# Varying an antibody Fv against ribosomal protein bS16

The target is small ribosomal subunit protein bS16 from Francisella philomiragia subsp. philomiragia.

Target sequence: MVVIRMARGGAKKRPFYRIVVADKRSPRDGRFIEKLGFFNPLAKGGEERLKLDVAKAEAWLAKGAQPSDRVASLIKEAKKVA

Starting Fv, numbered sequentially along each chain: VH: QVQLQESGPGLVKPSETLSLTCTVSGFSVDHDALHWVRQAPGKGLEWLGVISPGGNHNYNTPFTSRLTISVDTSKNQFSLKLSSVTAADTAVYYCARFDWIEFSHWGQGTLVTVSS VL: EIVLTQSPDFQSVTPKEKVTITCRASQSVYFFFHWYQQKPDQSPKLLIKHATTLASGIPSRFSGSGSGTDFTLTINSLEAEDAATYYCQQDWSKPDTFGQGTKLEIK

Modelled complex:
Amino acid sequence: MVVIRMARGGAKKRPFYRIVVADKRSPRDGRFIEKLGFFNPLAKGGEERLKLDVAKAEAWLAKGAQPSDRVASLIKEAKKVA
Amino acid sequence: QVQLQESGPGLVKPSETLSLTCTVSGFSVDHDALHWVRQAPGKGLEWLGVISPGGNHNYNTPFTSRLTISVDTSKNQFSLKLSSVTAADTAVYYCARFDWIEFSHWGQGTLVTVSS
Amino acid sequence: EIVLTQSPDFQSVTPKEKVTITCRASQSVYFFFHWYQQKPDQSPKLLIKHATTLASGIPSRFSGSGSGTDFTLTINSLEAEDAATYYCQQDWSKPDTFGQGTKLEIK
Repeated sequence: MVVIRMARGGAKKRPFYRIVVADKRSPRDGRFIEKLGFFNPLAKGGEERLKLDVAKAEAWLAKGAQPSDRVASLIKEAKKVA
Repeated sequence: QVQLQESGPGLVKPSETLSLTCTVSGFSVDHDALHWVRQAPGKGLEWLGVISPGGNHNYNTPFTSRLTISVDTSKNQFSLKLSSVTAADTAVYYCARFDWIEFSHWGQGTLVTVSS
Repeated sequence: EIVLTQSPDFQSVTPKEKVTITCRASQSVYFFFHWYQQKPDQSPKLLIKHATTLASGIPSRFSGSGSGTDFTLTINSLEAEDAATYYCQQDWSKPDTFGQGTKLEIK
């Protein structure tokens, strides 16, 4: 089963998340099929909080990839109408 | 705990402007997308529009010329104004927050009747 | 605009029986699809988020399935308190839209 989820990156105490397509059975922060973007919860000022390739995300959704609840919210945010 | 509550006049004359306020607690109005939804008596739910953090908005197509949604961060409120109302605008009006963390929160709803 | 069509509009059901309500979208909404319950004079209450995930505090007799265009809400063993109107919703594409509702009554 293919999922779209966040994988933690960045330094300790300064979390940064990759938004990735992965097999559900893979470790959450392990191997993944494709990176779609990132989410930086600590972004300030002009720093980019969210960058997501919406076209690629939609292509994976069309193949049946299931996003986590947080990723679903980020996909909606990345679509310019949200 | 998140709470939303609608307030405003229950009776509005035709051709006038319907004005409602949603007072929120448990979160800041400038942190989440905030929605208005209405329900005519005995009918289904109709999405009116949303305002996002930063002030961007999206209104349902039939309402684009009549609807304004705005935010007052100092009072932690957001509002709806619907101009040029007719009897077809009689409905229960809900303010709502739809998010992934707390799923969805709705106000209790307020009935607005448009009548001479 | 994405049209959501529910079936049936109305159903009268015996307690303890299984109830199935369907919702079809005019184009794919993937998993951006939700179910609500509304009792008379109350606000809608979220039952199922993202097609299949049970909302907090909702009894396990409720379940959701489907993706894309075809979605199902199931109540496995109907309770008297489940008499209500049920709505589907999509939030993939603006405007957000709701199905027309399914009124469920207890025999």

Nothing here was measured; every structure and outcome is a computed prediction.

## Step 1: H:A33->L and L:P95->R

Neither H:A33 in the heavy chain nor L:P95 in the light chain steadily touches the target, whose residues carry no prefix. Would you keep this variant or drop it?

Keep it; predicted binding improves greatly, and it becomes the parent sequence for further changes. H:L33 packs against E77, while L:R95 finds no steady partner. H:H31, H:S52 and H:P53 gain contacts with R49, V81 and E77 respectively, and L:H50 leaves A72. The larger leucine may fill a gap, though neither change is tested alone.

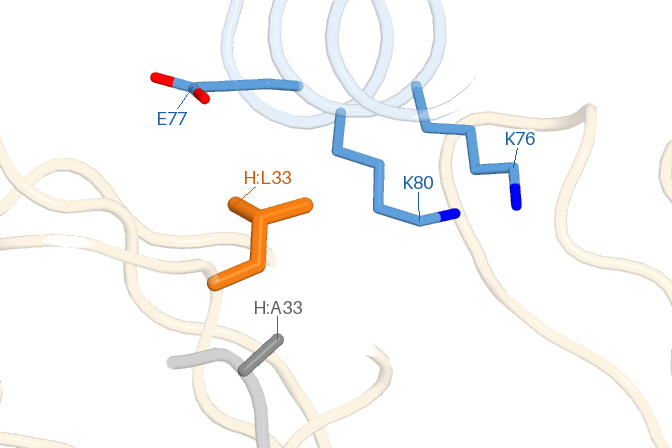
H:A33->L, with the old side chain gray, the new one orange, and target residues K76, E77 and K80 blue. The close-ups each come from a single predicted structure, whose polar contacts are dashed; the text counts only contacts that most of the models share.

## Step 2: H:N56->V and L:W92->P

H:N56 rests on V81, and L:W92 lies across E58, L61 and K79. Is it true that these changes leave predicted binding unaffected?

No, it drops sharply, and the parent sequence stays. The variant cannot be placed reliably on the target. Proline may both remove a broad packing surface and distort CDR-L3.

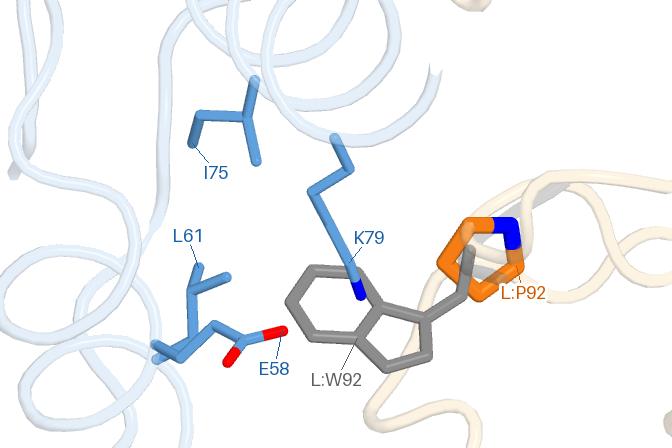
L:W92->P beside target residues E58, L61, I75 and K79.

## Step 3: L:F32->L and L:K94->W

L:F32 sits against L61, A72, I75 and K76, while L:K94 only grazes K79 and K80. Should this variant bind better or worse than the parent sequence?

Far worse, by prediction, so it is dropped. Its position is too uncertain to show contacts. Leucine may cover this largely hydrophobic patch less well than phenylalanine, or the bulky tryptophan may not fit.

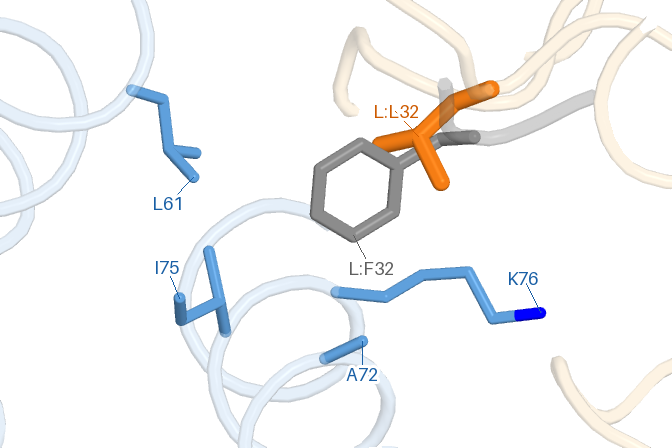
L:F32->L beside target residues L61, A72, I75 and K76.

## Step 4: H:V50->A and L:Y30->A

H:V50 touches K80. L:Y30 hydrogen-bonds to E58 and packs against E58, L61 and A62. Does the double alanine variant outperform the parent sequence?

No, it is predicted to underperform badly and is set aside. H:A50 hardly reaches K80, and L:A30 has no steady contact. L:K94 gains a backbone hydrogen bond to K80, but H:S52, H:N58 and L:F32 lose contacts. Alanine is probably too small at one or both sites.

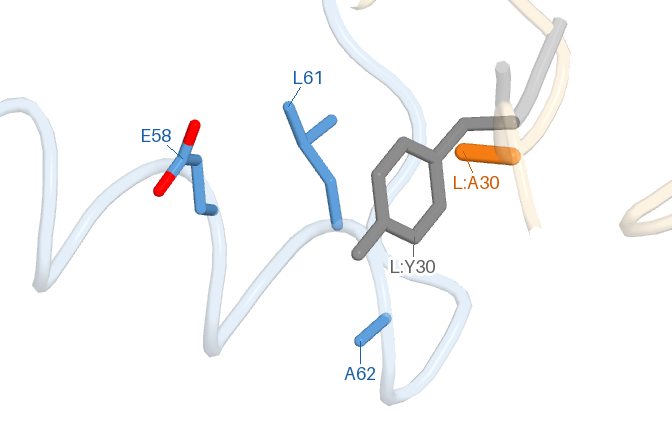
L:Y30->A beside target residues E58, L61 and A62.

## Step 5: L:F31->M and L:S93->N

L:F31 lies against L61, Q66 and P67, and L:S93 makes a backbone hydrogen bond to K80. Would you keep this pair or drop it?

Either way; predicted binding hardly shifts, so the parent sequence stays. L:M31 packs against P67 and A72, and L:N93 retains the backbone bond, which needs no particular side chain. L:H50 regains A72, while H:W100 and L:F32 leave K76. The gains and losses may cancel.

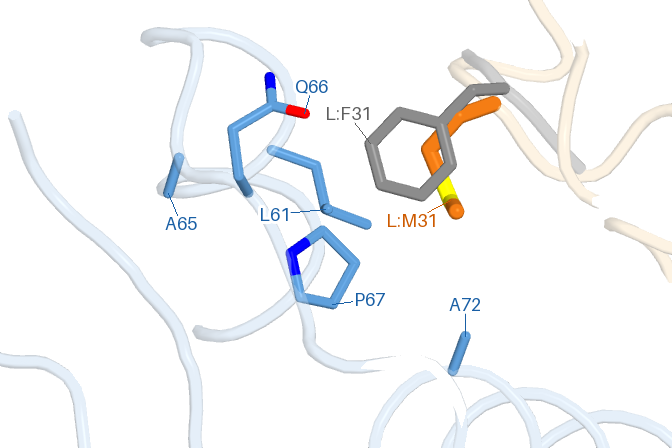
L:F31->M beside target residues L61, Q66, P67 and A72.

## Step 6: H:N58->E and L:K94->D

H:N58 hydrogen-bonds to the backbone of K80, and L:K94 brushes K79 and K80. Is predicted binding unaffected by acids at these positions?

No, it falls steeply, and both are discarded. L:D94 makes a backbone hydrogen bond to K80, but H:E58 has no steady partner, and H:H31, H:L33 and H:S52 lose contacts. Acids might seem suited to the nearby target lysines, yet this pair appears to unsettle the heavy chain's fit.

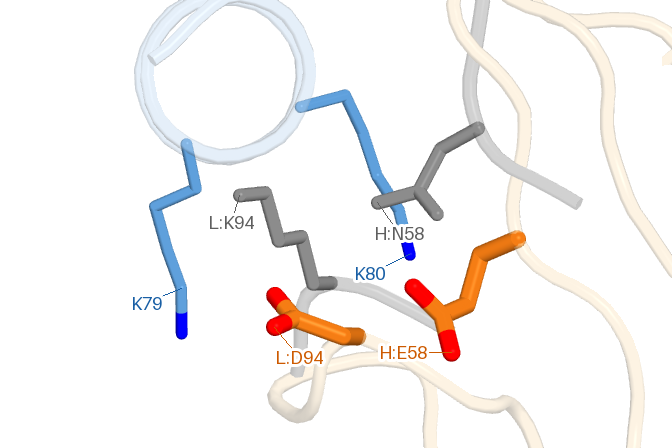
L:K94->D and H:N58->E beside target residues K79 and K80.

## Step 7: H:N58->D and L:D91->Q

H:N58 bonds to the K80 backbone. L:D91 packs against K76, forms a salt bridge with it, and makes a backbone hydrogen bond to K80. Is the variant expected to bind better or worse?

Much worse, so the parent sequence stands. L:Q91 still touches K76, but with a hydrogen bond in place of the salt bridge. H:D58 disengages, H:W100 leaves K76, and L:K94 gains a backbone bond to K80. The lost charge pair is a plausible cause, as is the acid at H:58.

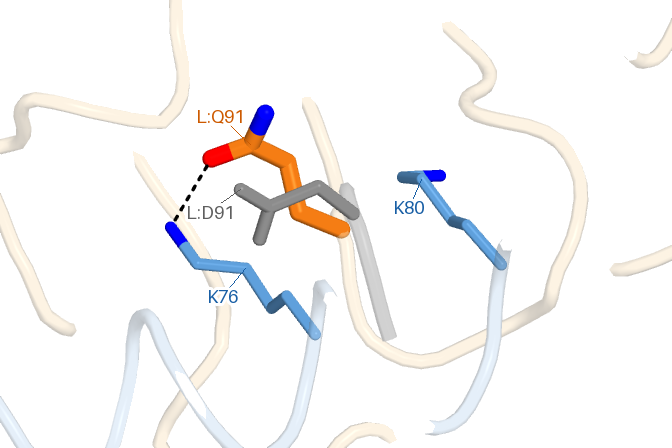
L:D91->Q beside target residues K76 and K80.

## Step 8: H:I101->D and L:K94->Y

H:I101, in CDR-H3, leans on R70, while L:K94 skims K79 and K80. Does this variant outperform the parent sequence?

No, it underperforms in the prediction and is dropped. L:Y94 packs against K79, H:W100 loses K76, and H:D101 lands near D69. Repulsion between these acids probably outweighs any attraction to R70, though the tyrosine may contribute.

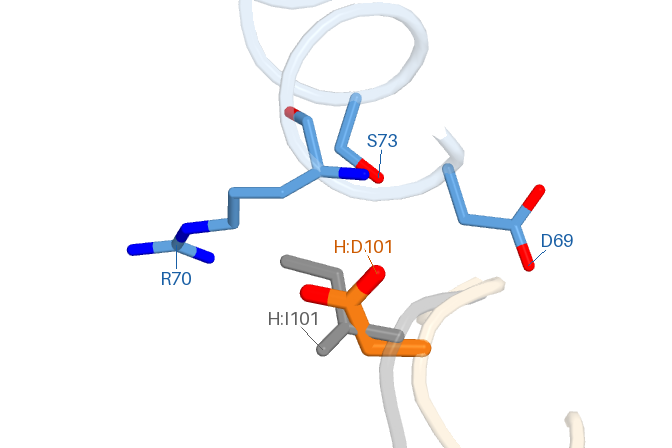
H:I101->D beside target residues D69, R70 and S73.

## Step 9: H:N58->S and L:K94->R

Again, H:N58 bonds to the K80 backbone and L:K94 lightly touches K79 and K80. Would you keep serine and arginine here?

Either choice would do; computed binding is about the same, and the parent sequence remains. H:S58 loses the bond, while L:R94 makes a backbone hydrogen bond to K80 and bonds to the backbone of A82. H:S52 leaves V81, and L:D91 leaves K80. Arginine may compensate, or the H:N58 bond may matter little.

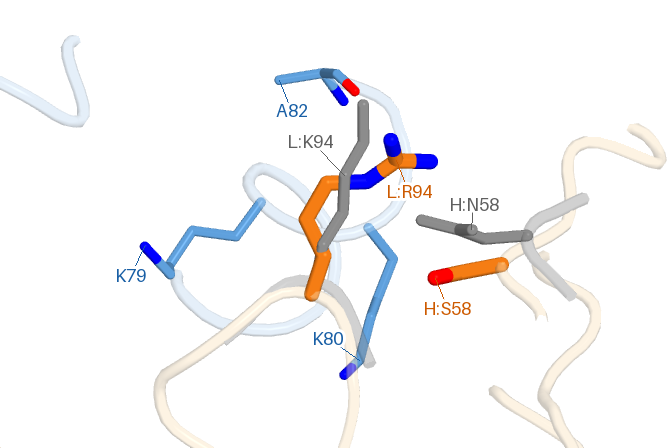
L:K94->R and H:N58->S beside target residues K79, K80 and A82.

## Step 10: L:F31->L and L:D91->R

L:F31 covers L61, Q66 and P67, while L:D91 pairs with K76 and bonds to K80. Is it true that replacing them makes no difference?

No, predicted binding drops a long way, and the variant is discarded. No reliable complex emerges. Arginine would put a positive charge beside K76, likely turning attraction into repulsion, although the leucine's share is unknown.

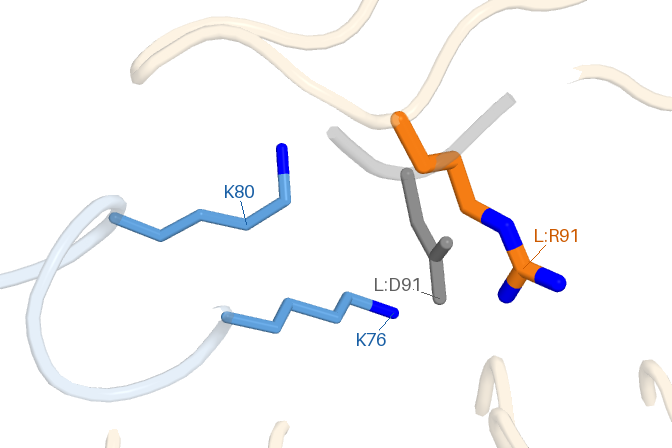
L:D91->R beside target residues K76 and K80.

## Step 11: H:H31->Q and L:F31->M

H:H31 makes a backbone hydrogen bond to R49, and L:F31 contacts L61, Q66 and P67. Would this variant bind better or worse than the parent sequence?

Better, by prediction, and both changes are carried forward. H:Q31 keeps the backbone bond, and L:M31 packs against P67 alone. These contacts do not explain the gain. Methionine was part of a neutral pair in step 5, which hints at the glutamine without isolating it.

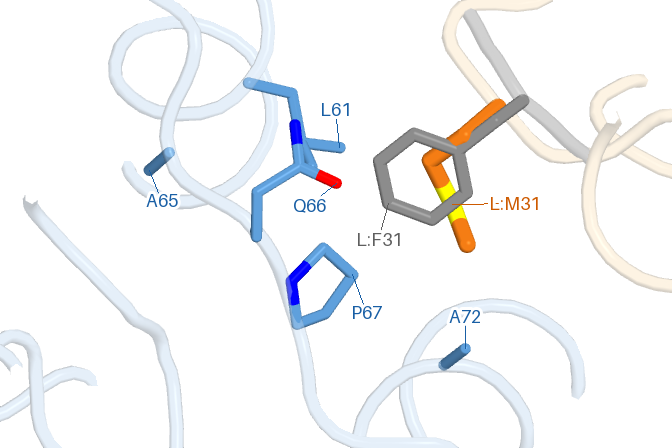
L:F31->M beside target residues L61, Q66, P67 and A72.

## Step 12: H:N58->E and L:F32->N

H:N58 holds the K80 backbone, and L:F32 nestles against L61, A72 and I75. Does this variant outperform the updated parent sequence?

No, its predicted binding is far weaker, and it is dropped. No dependable arrangement is found. A small polar asparagine probably suits that hydrophobic patch poorly, but H:E58 also featured in the loss at step 6.

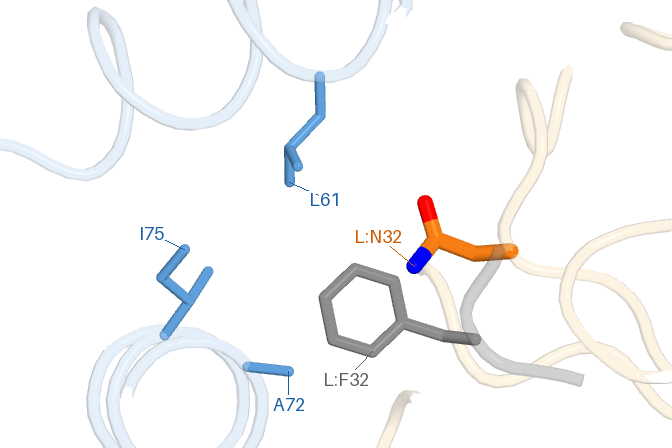
L:F32->N beside target residues L61, A72 and I75.

## Step 13: H:H57->L and H:W100->Y

H:H57 just reaches V81, and H:W100 packs against K76. Would you keep these changes or drop them?

Keep them; predicted binding improves, and both join the parent sequence. H:L57 has no steady contact, and H:Y100 only grazes D69 and K76. Elsewhere, H:I101 gains S73, and L:K94 packs against K79 and makes a backbone bond to K80, while H:S52 leaves V81 and L:D91 leaves K80. The benefit may be indirect, as neighboring residues resettle.

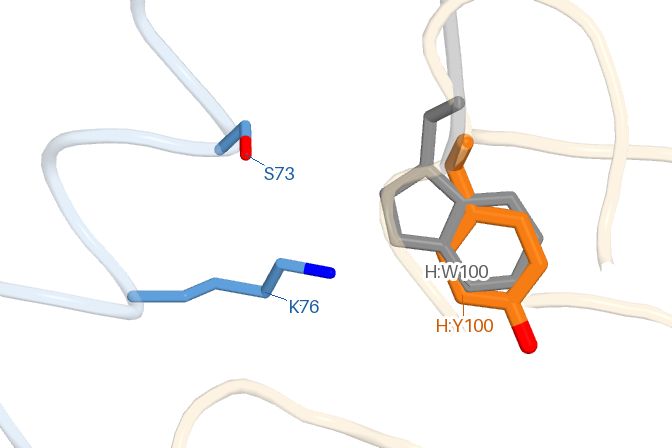
H:W100->Y beside target residues S73 and K76.

## Step 14: H:N56->V and H:N58->L

In CDR-H2, H:N56 touches V81 and H:N58 bonds to the K80 backbone. Is it true that hydrophobic replacements leave predicted binding unaffected?

Yes, essentially, and the parent sequence is retained. H:V56 still meets V81, H:L58 brushes K80, and L:K94 adds packing against K80. The H:N58 bond seems dispensable, and the tolerated valine points toward proline as the trouble in step 2.

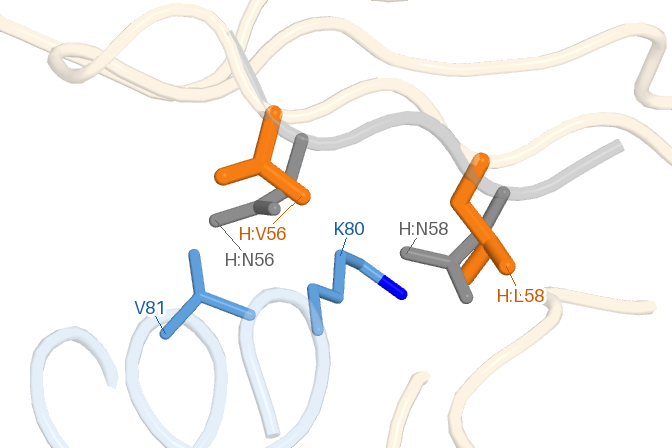
H:N56->V and H:N58->L beside target residues K80 and V81.

## Step 15: H:I101->D and L:W92->G

H:I101 now lies against D69, R70 and S73. L:W92 covers E58, L61 and K79, with a backbone hydrogen bond to K79. Is the variant predicted to bind better or worse?

Worse, so it is not kept. H:D101 has no steady contact, and L:G92 retains only the backbone bond. Hydrogen bonds from H:F98 to K76, L:Y30 to E58 and L:H50 to D69 also vanish. Removing both hydrophobic side chains probably loosens the wider interface.

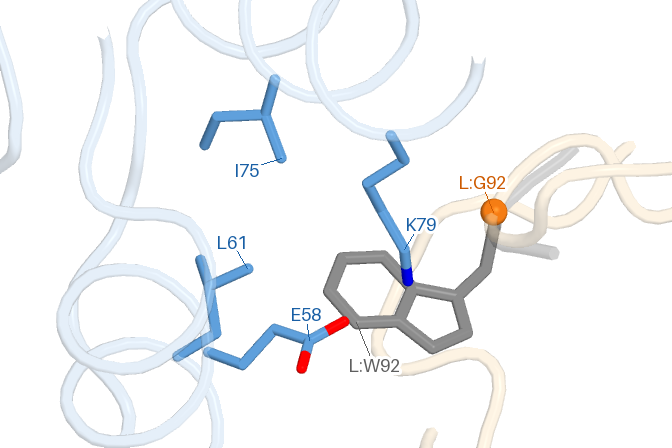
L:W92->G beside target residues E58, L61, I75 and K79.

## What the predictions favor

The best design comes from step 13 and is predicted to bind far better than the start, with a confidently modelled interface. It carries H:H31->Q, H:A33->L, H:H57->L, H:W100->Y, L:F31->M and L:P95->R.

Final sequence: VH: QVQLQESGPGLVKPSETLSLTCTVSGFSVDQDLLHWVRQAPGKGLEWLGVISPGGNLNYNTPFTSRLTISVDTSKNQFSLKLSSVTAADTAVYYCARFDYIEFSHWGQGTLVTVSS VL: EIVLTQSPDFQSVTPKEKVTITCRASQSVYMFFHWYQQKPDQSPKLLIKHATTLASGIPSRFSGSGSGTDFTLTINSLEAEDAATYYCQQDWSKRDTFGQGTKLEIK

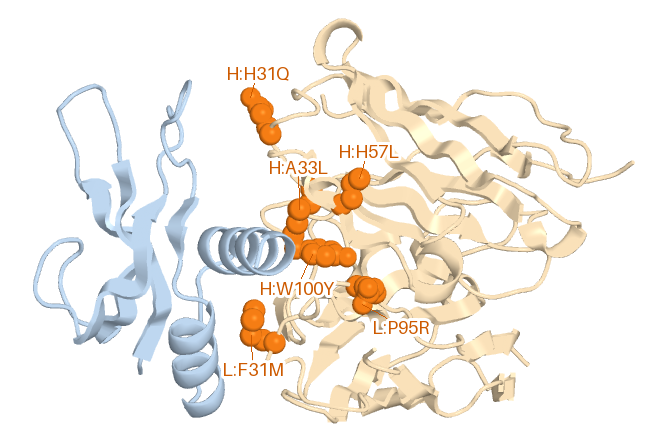
The final complex, with the target pale blue, the binder pale orange, and side chains that differ from the start as orange spheres.

Because the changes come in pairs, preferences at single positions are inferences. The predictions favor aromatic rings at L:30, L:32 and L:92, covering the helical surface around L61 and I75, with L:Y30 also bonding to E58. They favor complementary charges too: L:D91 meets K76, while the unvaried L:D96 and L:K49 meet K80 and D69. On the heavy chain, they favor aliphatic packing, with H:L33 against K76, E77 and K80, H:V50 against K80, and H:I101 against D69, R70 and S73.

There appears to be room for methionine at L:31, asparagine at L:93, arginine at L:94, valine at H:56, and serine or leucine at H:58. The predictions argue against shrinking the aromatics at L:30, L:32 and L:92, neutralizing or reversing the charge at L:91, and placing acids at H:58, H:101 or L:94.